Engineer: Which surface of the target does the binder cover?

Analyst: A largely helical face of a Bacteroidota acyl carrier protein, where acidic side chains flank a hydrophobic patch.

Engineer: The target is MEKQELIAKINEVLAEEFEVEIEDITPEANIKSTLMLDSLSLVDMVALIESEFGVKIKGTEVSSILTFEALYDFIYERLA
The starting antibody Fv, numbered sequentially along each chain, is VH: QVQLVQSGAEVKKPGASVKVSCKASGYTFTDDYFHWVRQAPGQGLEYMGWIELSDGDTNYAQKFQGRVTMTRDTSISTVYMEVRRLRSDDTAVYYCATVVELELVWGQGTLVTVSS VL: DIVMTQSPSSLSASVGDRVTITCRASQNVRHSLHWYQHEPGKAPKLLIYAASNLAGGVTSRFSGSGSGTDFTLTISTLQPEDFATYYCLQVSVSSRTFGGGTKVDIK

Structure prediction before any mutation:
């Protein structure tokens, strides 16, 4: 899957699940504030990414994934 | 390692207010959240709300809307939770909490006793 | 706020028993329900996130199921370290609500 195609799919899945406008999901935007997640609900995104893309995000990894660009890169690097 | 240290126990009369502090150490304050939870004697956990450290934004559980105020002082790595118009059923241990690497880190608790 | 009804409030069981704990939400919370284990004097430990996902480092004796309004935590073969109080937590809306808790005691 091409990276731009993956990014479009990620944004679609996130916008639908968290009921936000897809236009608000930009590479530099902060994930938690954009998706209205707090630290107790961040696991919802983790579960969604695993379910949709088969990519597991460990607790030790989540702290470095602050922006959507970081999320895109993380997922892309782990797809075969 | 992250530690959360809370202020000491308090005894209050009905109608008074209480303000509990929670100081974090071993933790870099960034765009993260601190949660407050209480446990009344013989009862389960009750979620009260959160404060976001970066901008001070808050979200309170509906039961506590209008009676609870959460604030922070990032210069001393401290969050505060105040409950006003205390009632006897506000007697509980109050805990602050944060999440590190998807795991909950919990303060030692602050007993607030409301009695006439 | 969403009301979470957790049952039973307590149970007595022996090592090796299969234990089932339920939570019912007053509204549809999709999959946004998490299970915590709480031992007195310790922070609650995440067991299951998003209804059915086993948290890192958690033994596979724990499993979760359900969606929408009805959710179940199962301990397949109870061990001595599993005697604790268990809570569900919903996080799908602006408020967060714990269930009332289930204390699992040794028989």
């Amino acid at each position: 899957m091409e990276k731009q195609e993956l990014i479009a799919k990620i944004n679609e899945v996130l916008a639908e699940e968290f009921e936000v406008e897809i236009e608000d999901i930009t590479p530099e935007a902060n994930i938690k504030s954009t998706l209205m997640l707090d630290s107790l609900s961040l696991v919802d995104m983790v579960a969604l990414i695993e379910s949709e893309f088969g990519v597991k995000i460990k607790g030790t990894e989540v702290s470095s994934i602050l922006t959507f660009e970081a999320l895109y890169d993380f997922i892309y690097e782990r797809l075969a | 390692q992250v530690q959360l240290v809370q202020s000491g126990a308090e005894v209050k009369k009905p109608g008074a207010s209480v303000k509990v502090s929670c100081k974090a150490s071993g933790y870099t304050f960034t765009d993260d959240y601190f949660h407050w939870v209480r446990q009344a004697p013989g009862q389960g956990l009750e979620y009260m709300g959160w404060i976001e450290l970066s901008d001070g934004d808050t979200n309170y559980a509906q039961k506590f809307q209008g009676r609870v105020t959460m604030t922070r002082d990032t210069s001393i790595s401290t969050v505060y939770m105040e409950v006003r118009r205390l009632r006897s059923d506000d007697t509980a241990v109050y805990y602050c909490a944060t999440v590190v690497e998807l795991e909950l880190v919990w303060g030692q608790g602050t007993l607030v006793t409301v009695s006439s | 706020d969403i009301v979470m009804t957790q049952s039973p409030s307590s149970l007595s069981a022996s090592v090796g028993d299969r234990v089932t704990i339920t939570c019912r939400a007053s509204q549809n919370v999709r999959h946004s329900l998490h299970w915590y284990q709480h031992e007195p004097g310790k922070a609650p430990k995440l067991l299951i996130y998003a209804a059915s996902n086993l948290a890192g480092g958690v033994t596979s004796r724990f499993s979760g199921s359900g969606s929408g309004t009805d959710f179940t935590l199962t301990i397949s073969t109870l061990q001595p370290e599993d005697f604790a109080t268990y809570y569900c937590l919903q996080v799908s809306v602006s408020s967060r609500t714990f269930g009332g808790g289930t204390k699992v005691d040794i028989k």

Analyst: All structures and binding outcomes here are computed predictions, with nothing measured. Each trial is compared with the parent, the best design so far.

Engineer: Does heavy-chain E101S with light-chain A50K outperform the parent?

Analyst: No, it is predicted to underperform. In the parent, E101 rests on target G59 and T60, and A50 grazes target D44 and A47. The variant has no reliable pose, so neither swap can be singled out.

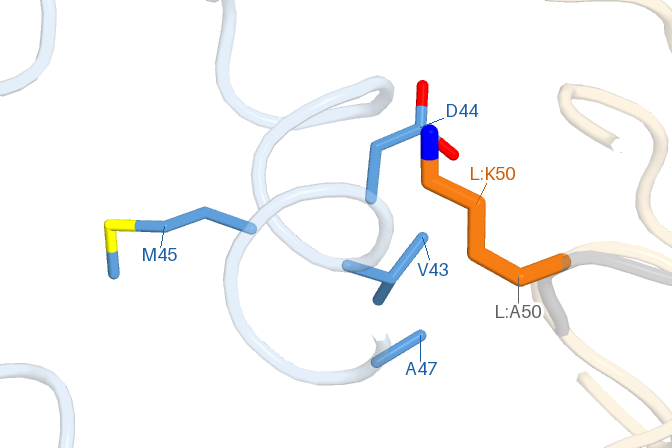
Light-chain A50K, overlaid on the parent's pose near target D44 and A47, with the old side chain gray, the new orange and the target blue. Each close-up shows one of several predicted models, with close polar atoms joined by dashes; the text follows the consensus of the predictions, so the two can differ.

Engineer: How do heavy-chain Y33R and L102K affect the bound state?

Analyst: They destabilise it in the prediction, leaving the pose uncertain. Y33 lay against target D38, and L102 against target V43, V46, G59 and V62. That greasy patch probably suits lysine poorly, though either swap could be responsible.

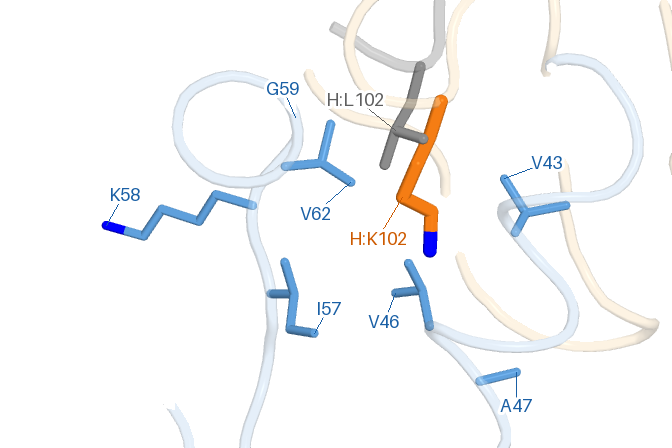
Heavy-chain L102K, overlaid on the parent's pose near target V43, V46 and V62.

Engineer: Would heavy-chain L102V with light-chain Y49E compromise the hold?

Analyst: Yes, probably, and no dependable pose emerges. Both original residues touch target V43, the tyrosine from the framework. A shorter side chain and a charged one may together strip its nonpolar cover.

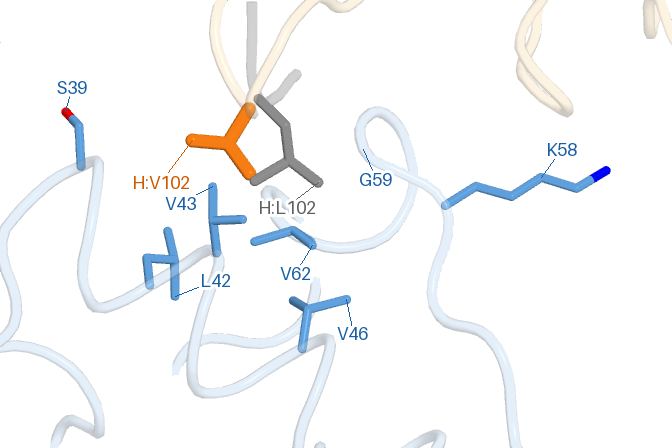
Heavy-chain L102V beside target V43, V46 and V62.

Engineer: Can I order heavy-chain V99D without losing binding?

Analyst: No, predicted binding drops sharply. This CDR-H3 valine sits against target S39 and L40. The new pose is unresolved, but a carboxylate beside a leucine, and near target D38, is plausibly costly.

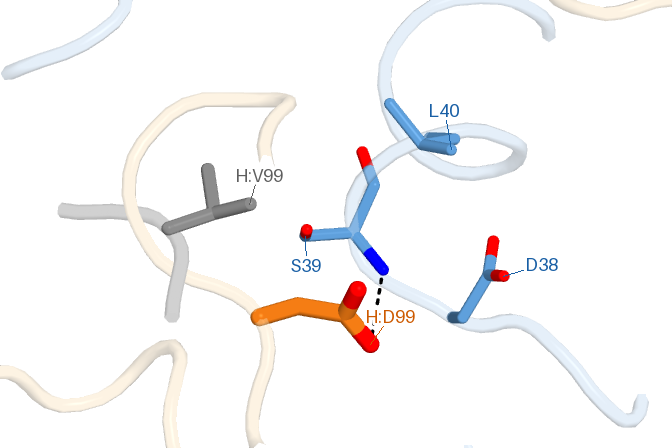
Heavy-chain V99D beside target D38, S39 and L40.

Engineer: Does light-chain H34F beat the parent?

Analyst: No, they are predicted to perform alike. The CDR-L1 histidine touches target V43. Phenylalanine also reaches target L40, but heavy-chain V99 loses that leucine, so gains and losses may cancel.

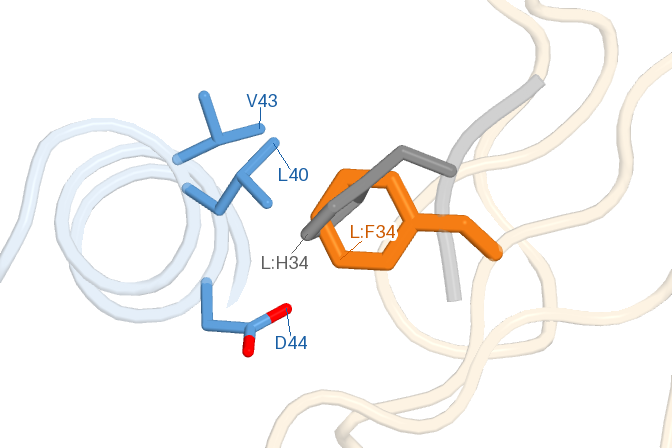
Light-chain H34F beside target L40, V43 and D44.

Engineer: What does light-chain L89F do to the bound state?

Analyst: Its computed stability is about the same. The larger CDR-L3 side chain turns a glancing contact with target L40 into real packing, while heavy-chain V99 again loses it. This looks like another trade.

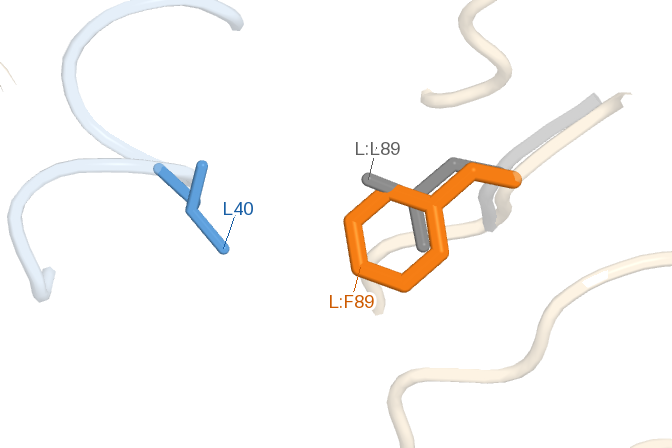
Light-chain L89F near target L40, with the old binder overlaid on the new pose.

Engineer: Would heavy-chain Y33N loosen the hold?

Analyst: Unlikely; the predicted hold tightens greatly. Asparagine keeps this CDR-H1 position against target D38 and adds a hydrogen bond to the backbone of target S39, which a compact polar group seems better placed to reach. Light-chain H31 also gains a hydrogen bond to target E17. This becomes the parent.

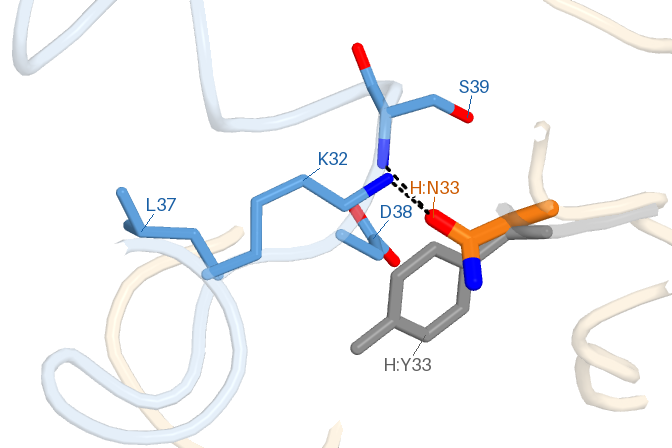
Heavy-chain Y33N beside target D38 and S39.

Engineer: Is light-chain Y49R with L89Y safe to order?

Analyst: No, binding is expected to fall steeply, with no trustworthy pose. Y49 covered target V43 and A47, and L89 brushed target L40. Both swaps may put more polarity against nonpolar surface than it tolerates.

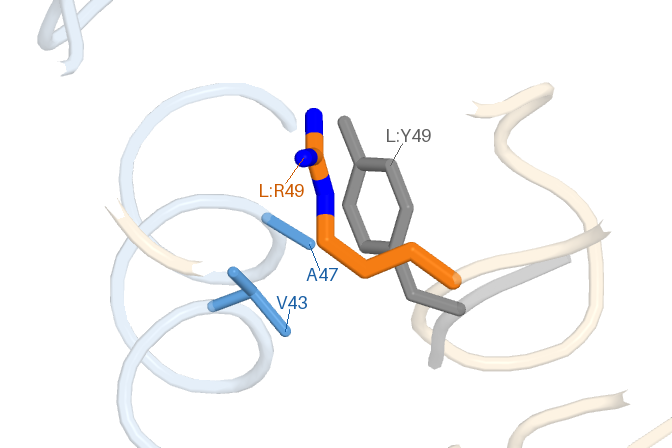
Light-chain Y49R, overlaid on the parent's pose near target V43 and A47.

Engineer: Does heavy-chain E101H outperform the parent?

Analyst: No, it underperforms in the prediction. Histidine rests on target G59 and T60 just as glutamate does, and the heavy-chain D31 backbone gains a hydrogen bond to target K32. The contacts don't explain the loss.

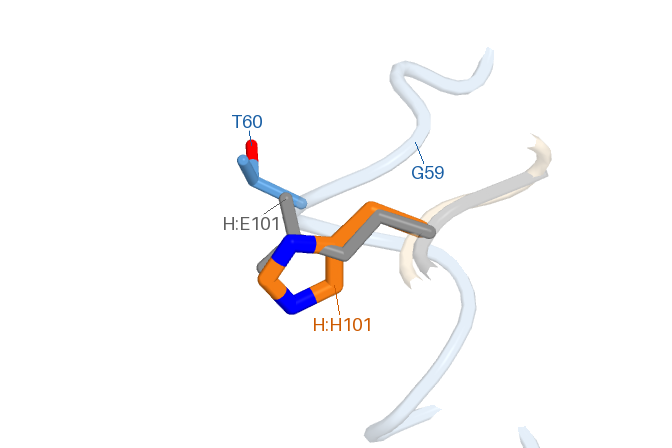
Heavy-chain E101H beside target G59 and T60.

Engineer: How does the bound state respond to heavy-chain N33Y with light-chain V93L?

Analyst: It is predicted to be strongly destabilised, with no settled pose. V93 had no steady contact, whereas N33 bonded to the target S39 backbone. Given the earlier single swap, the returning tyrosine is the likelier cause.

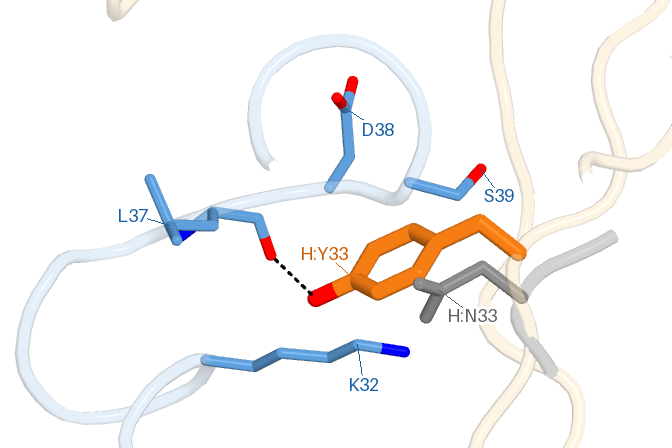
Heavy-chain N33Y beside target D38 and S39.

Engineer: Would light-chain S32P compromise the hold?

Analyst: Yes, severely, by prediction. Serine hydrogen-bonds to target D44, while proline has no donor and only presses against it. Light-chain H34 loses its bond to that aspartate too, and light-chain H31 switches to it from target E17. Proline probably distorts CDR-L1.

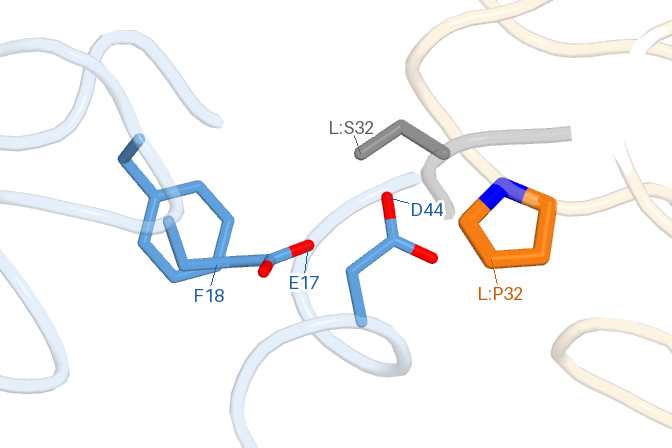
Light-chain S32P beside target E17 and D44.

Engineer: Can I order heavy-chain D32N with light-chain R96H without losing binding?

Analyst: Yes, predicted binding improves greatly. In CDR-L3, arginine's salt bridge to target D38 and hydrogen bond to target S41 give way to a histidine hydrogen bond to D38. Heavy-chain position 32 goes from no steady contact to grazing target S39, and the heavy-chain N33 backbone now bonds to that serine. Less negative charge or a closer fit could explain it. Both swaps carry forward.

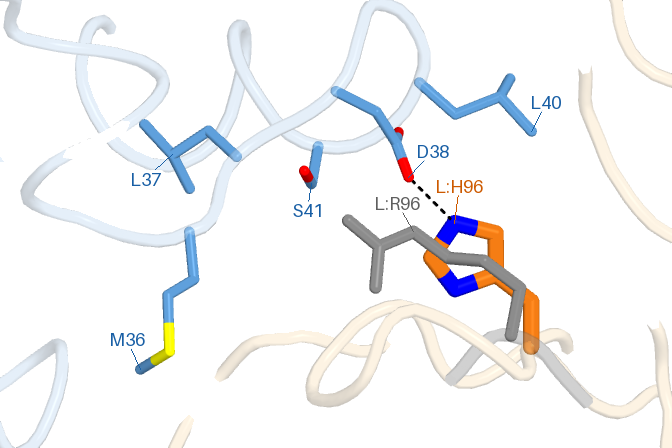
Light-chain R96H beside target D38 and S41.

Engineer: Does heavy-chain N33Y with light-chain H96R beat that parent?

Analyst: No, it is predicted to do far worse. Arginine regains its salt bridge with target D38, but tyrosine forfeits the hydrogen bonds to target S39, and light-chain S32 lets go of target D44. The salt bridge apparently cannot compensate.

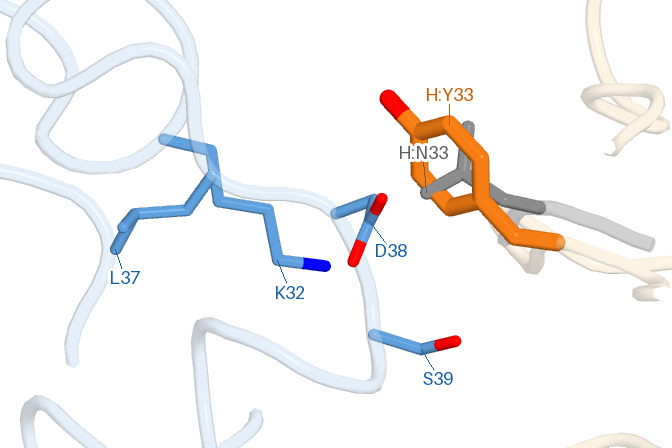
Heavy-chain N33Y beside target L37, D38 and S39.

Engineer: What does light-chain H34F do to the bound state on this parent?

Analyst: It greatly destabilises the modelled complex. Phenylalanine again meets target L40 and V43, but here it replaces a histidine that hydrogen-bonds to target D44. The starting design lacked that bond, which may be why the same swap was neutral there.

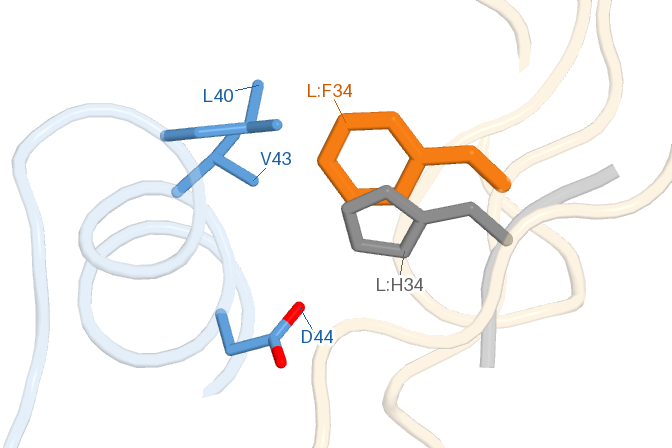
Light-chain H34F beside target L40, V43 and D44.

Engineer: Would heavy-chain N33H with light-chain L33F weaken the hold?

Analyst: Unlikely; the computed hold tightens. Histidine preserves asparagine's contacts with target D38 and S39, and light-chain position 33, previously out of steady contact, skims target D44. That aspartate trades its bond with light-chain S32 for one with the light-chain A50 backbone, while heavy-chain W50 settles against target D38. The credit can't be divided, and both swaps join the parent.

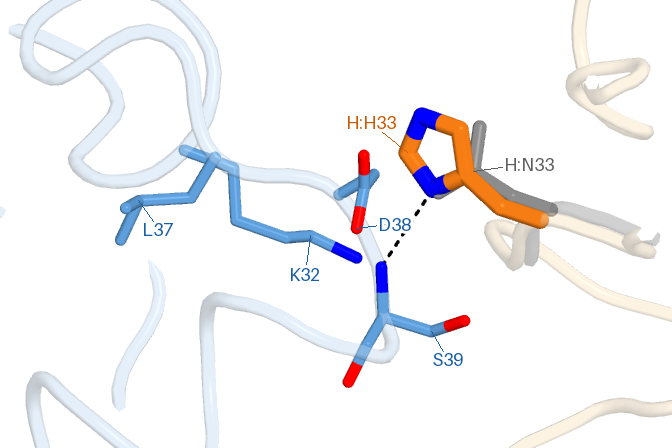
Heavy-chain N33H beside target D38 and S39.

Engineer: Is heavy-chain L102E safe to order?

Analyst: No, binding likely drops. Glutamate keeps only target G59, giving up target V43, V46 and V62. This single swap supports the idea that the patch wants a hydrophobic partner from CDR-H3.

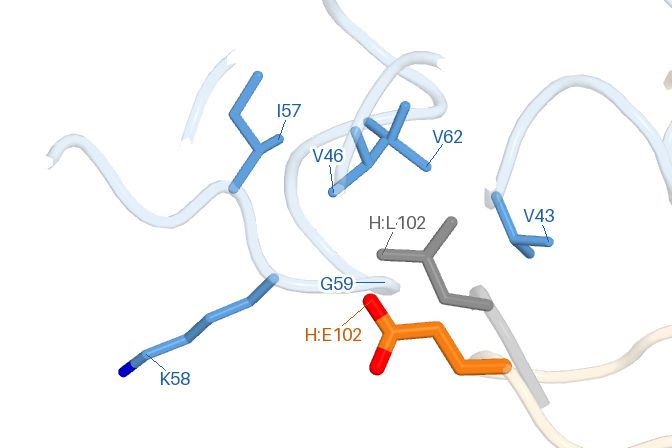
Heavy-chain L102E beside target V43, V46, G59 and V62.

Engineer: Does light-chain H34K outperform the parent?

Analyst: No, the prediction is far worse. Lysine keeps touching target L40, bonds to its backbone, and replaces the hydrogen bond to target D44 with a salt bridge. Those contacts don't account for the drop, though burying a full charge might.

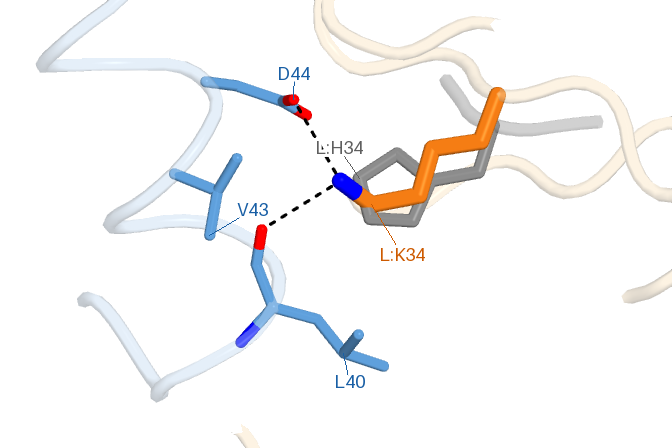
Light-chain H34K beside target L40 and D44.

Engineer: How do light-chain R30P and H34L affect the bound state?

Analyst: They are predicted to destabilise it heavily. Proline loses arginine's salt bridge with target E19 and its hydrogen bond to the target E17 backbone. Leucine cannot bond to target D44 and only skims target L40 and V43. Either loss could matter.

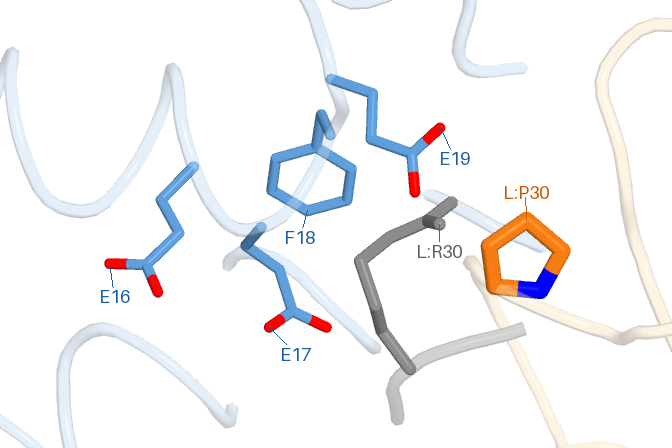
Light-chain R30P beside target E17 and E19.

Engineer: Which design comes out best overall?

Analyst: The one with heavy-chain D32N and Y33H and light-chain L33F and R96H. It is predicted to bind far better than the start, with a confidently modelled interface: VH: QVQLVQSGAEVKKPGASVKVSCKASGYTFTDNHFHWVRQAPGQGLEYMGWIELSDGDTNYAQKFQGRVTMTRDTSISTVYMEVRRLRSDDTAVYYCATVVELELVWGQGTLVTVSS VL: DIVMTQSPSSLSASVGDRVTITCRASQNVRHSFHWYQHEPGKAPKLLIYAASNLAGGVTSRFSGSGSGTDFTLTISTLQPEDFATYYCLQVSVSSHTFGGGTKVDIK

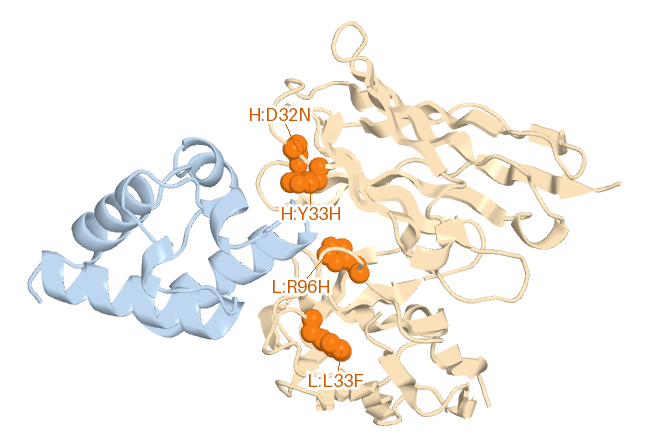
The final complex, with the target pale blue, the binder pale orange and side chains that differ from the start as orange spheres.

Engineer: So what does this target want from a binder?

Analyst: The predictions favor nonpolar cover at the hydrophobic patch: heavy-chain V99 on target L40, heavy-chain L102 on target V43, V46 and V62, and light-chain Y49 on target V43 and A47. Around it they favor compact hydrogen-bonding side chains: asparagine or histidine at heavy-chain 33 for target S39, histidine at light-chain 34 for target D44, and, alongside heavy-chain N32, histidine at light-chain 96 for target D38. At the edges, they support keeping light-chain R30 by target E19 and heavy-chain E101 by target G59 and T60.

They disfavor charges on the hydrophobic patch, proline at the CDR-L1 positions tried, and tyrosine at heavy-chain 33. Even on this acidic target, an added salt bridge is no guarantee of better predicted binding.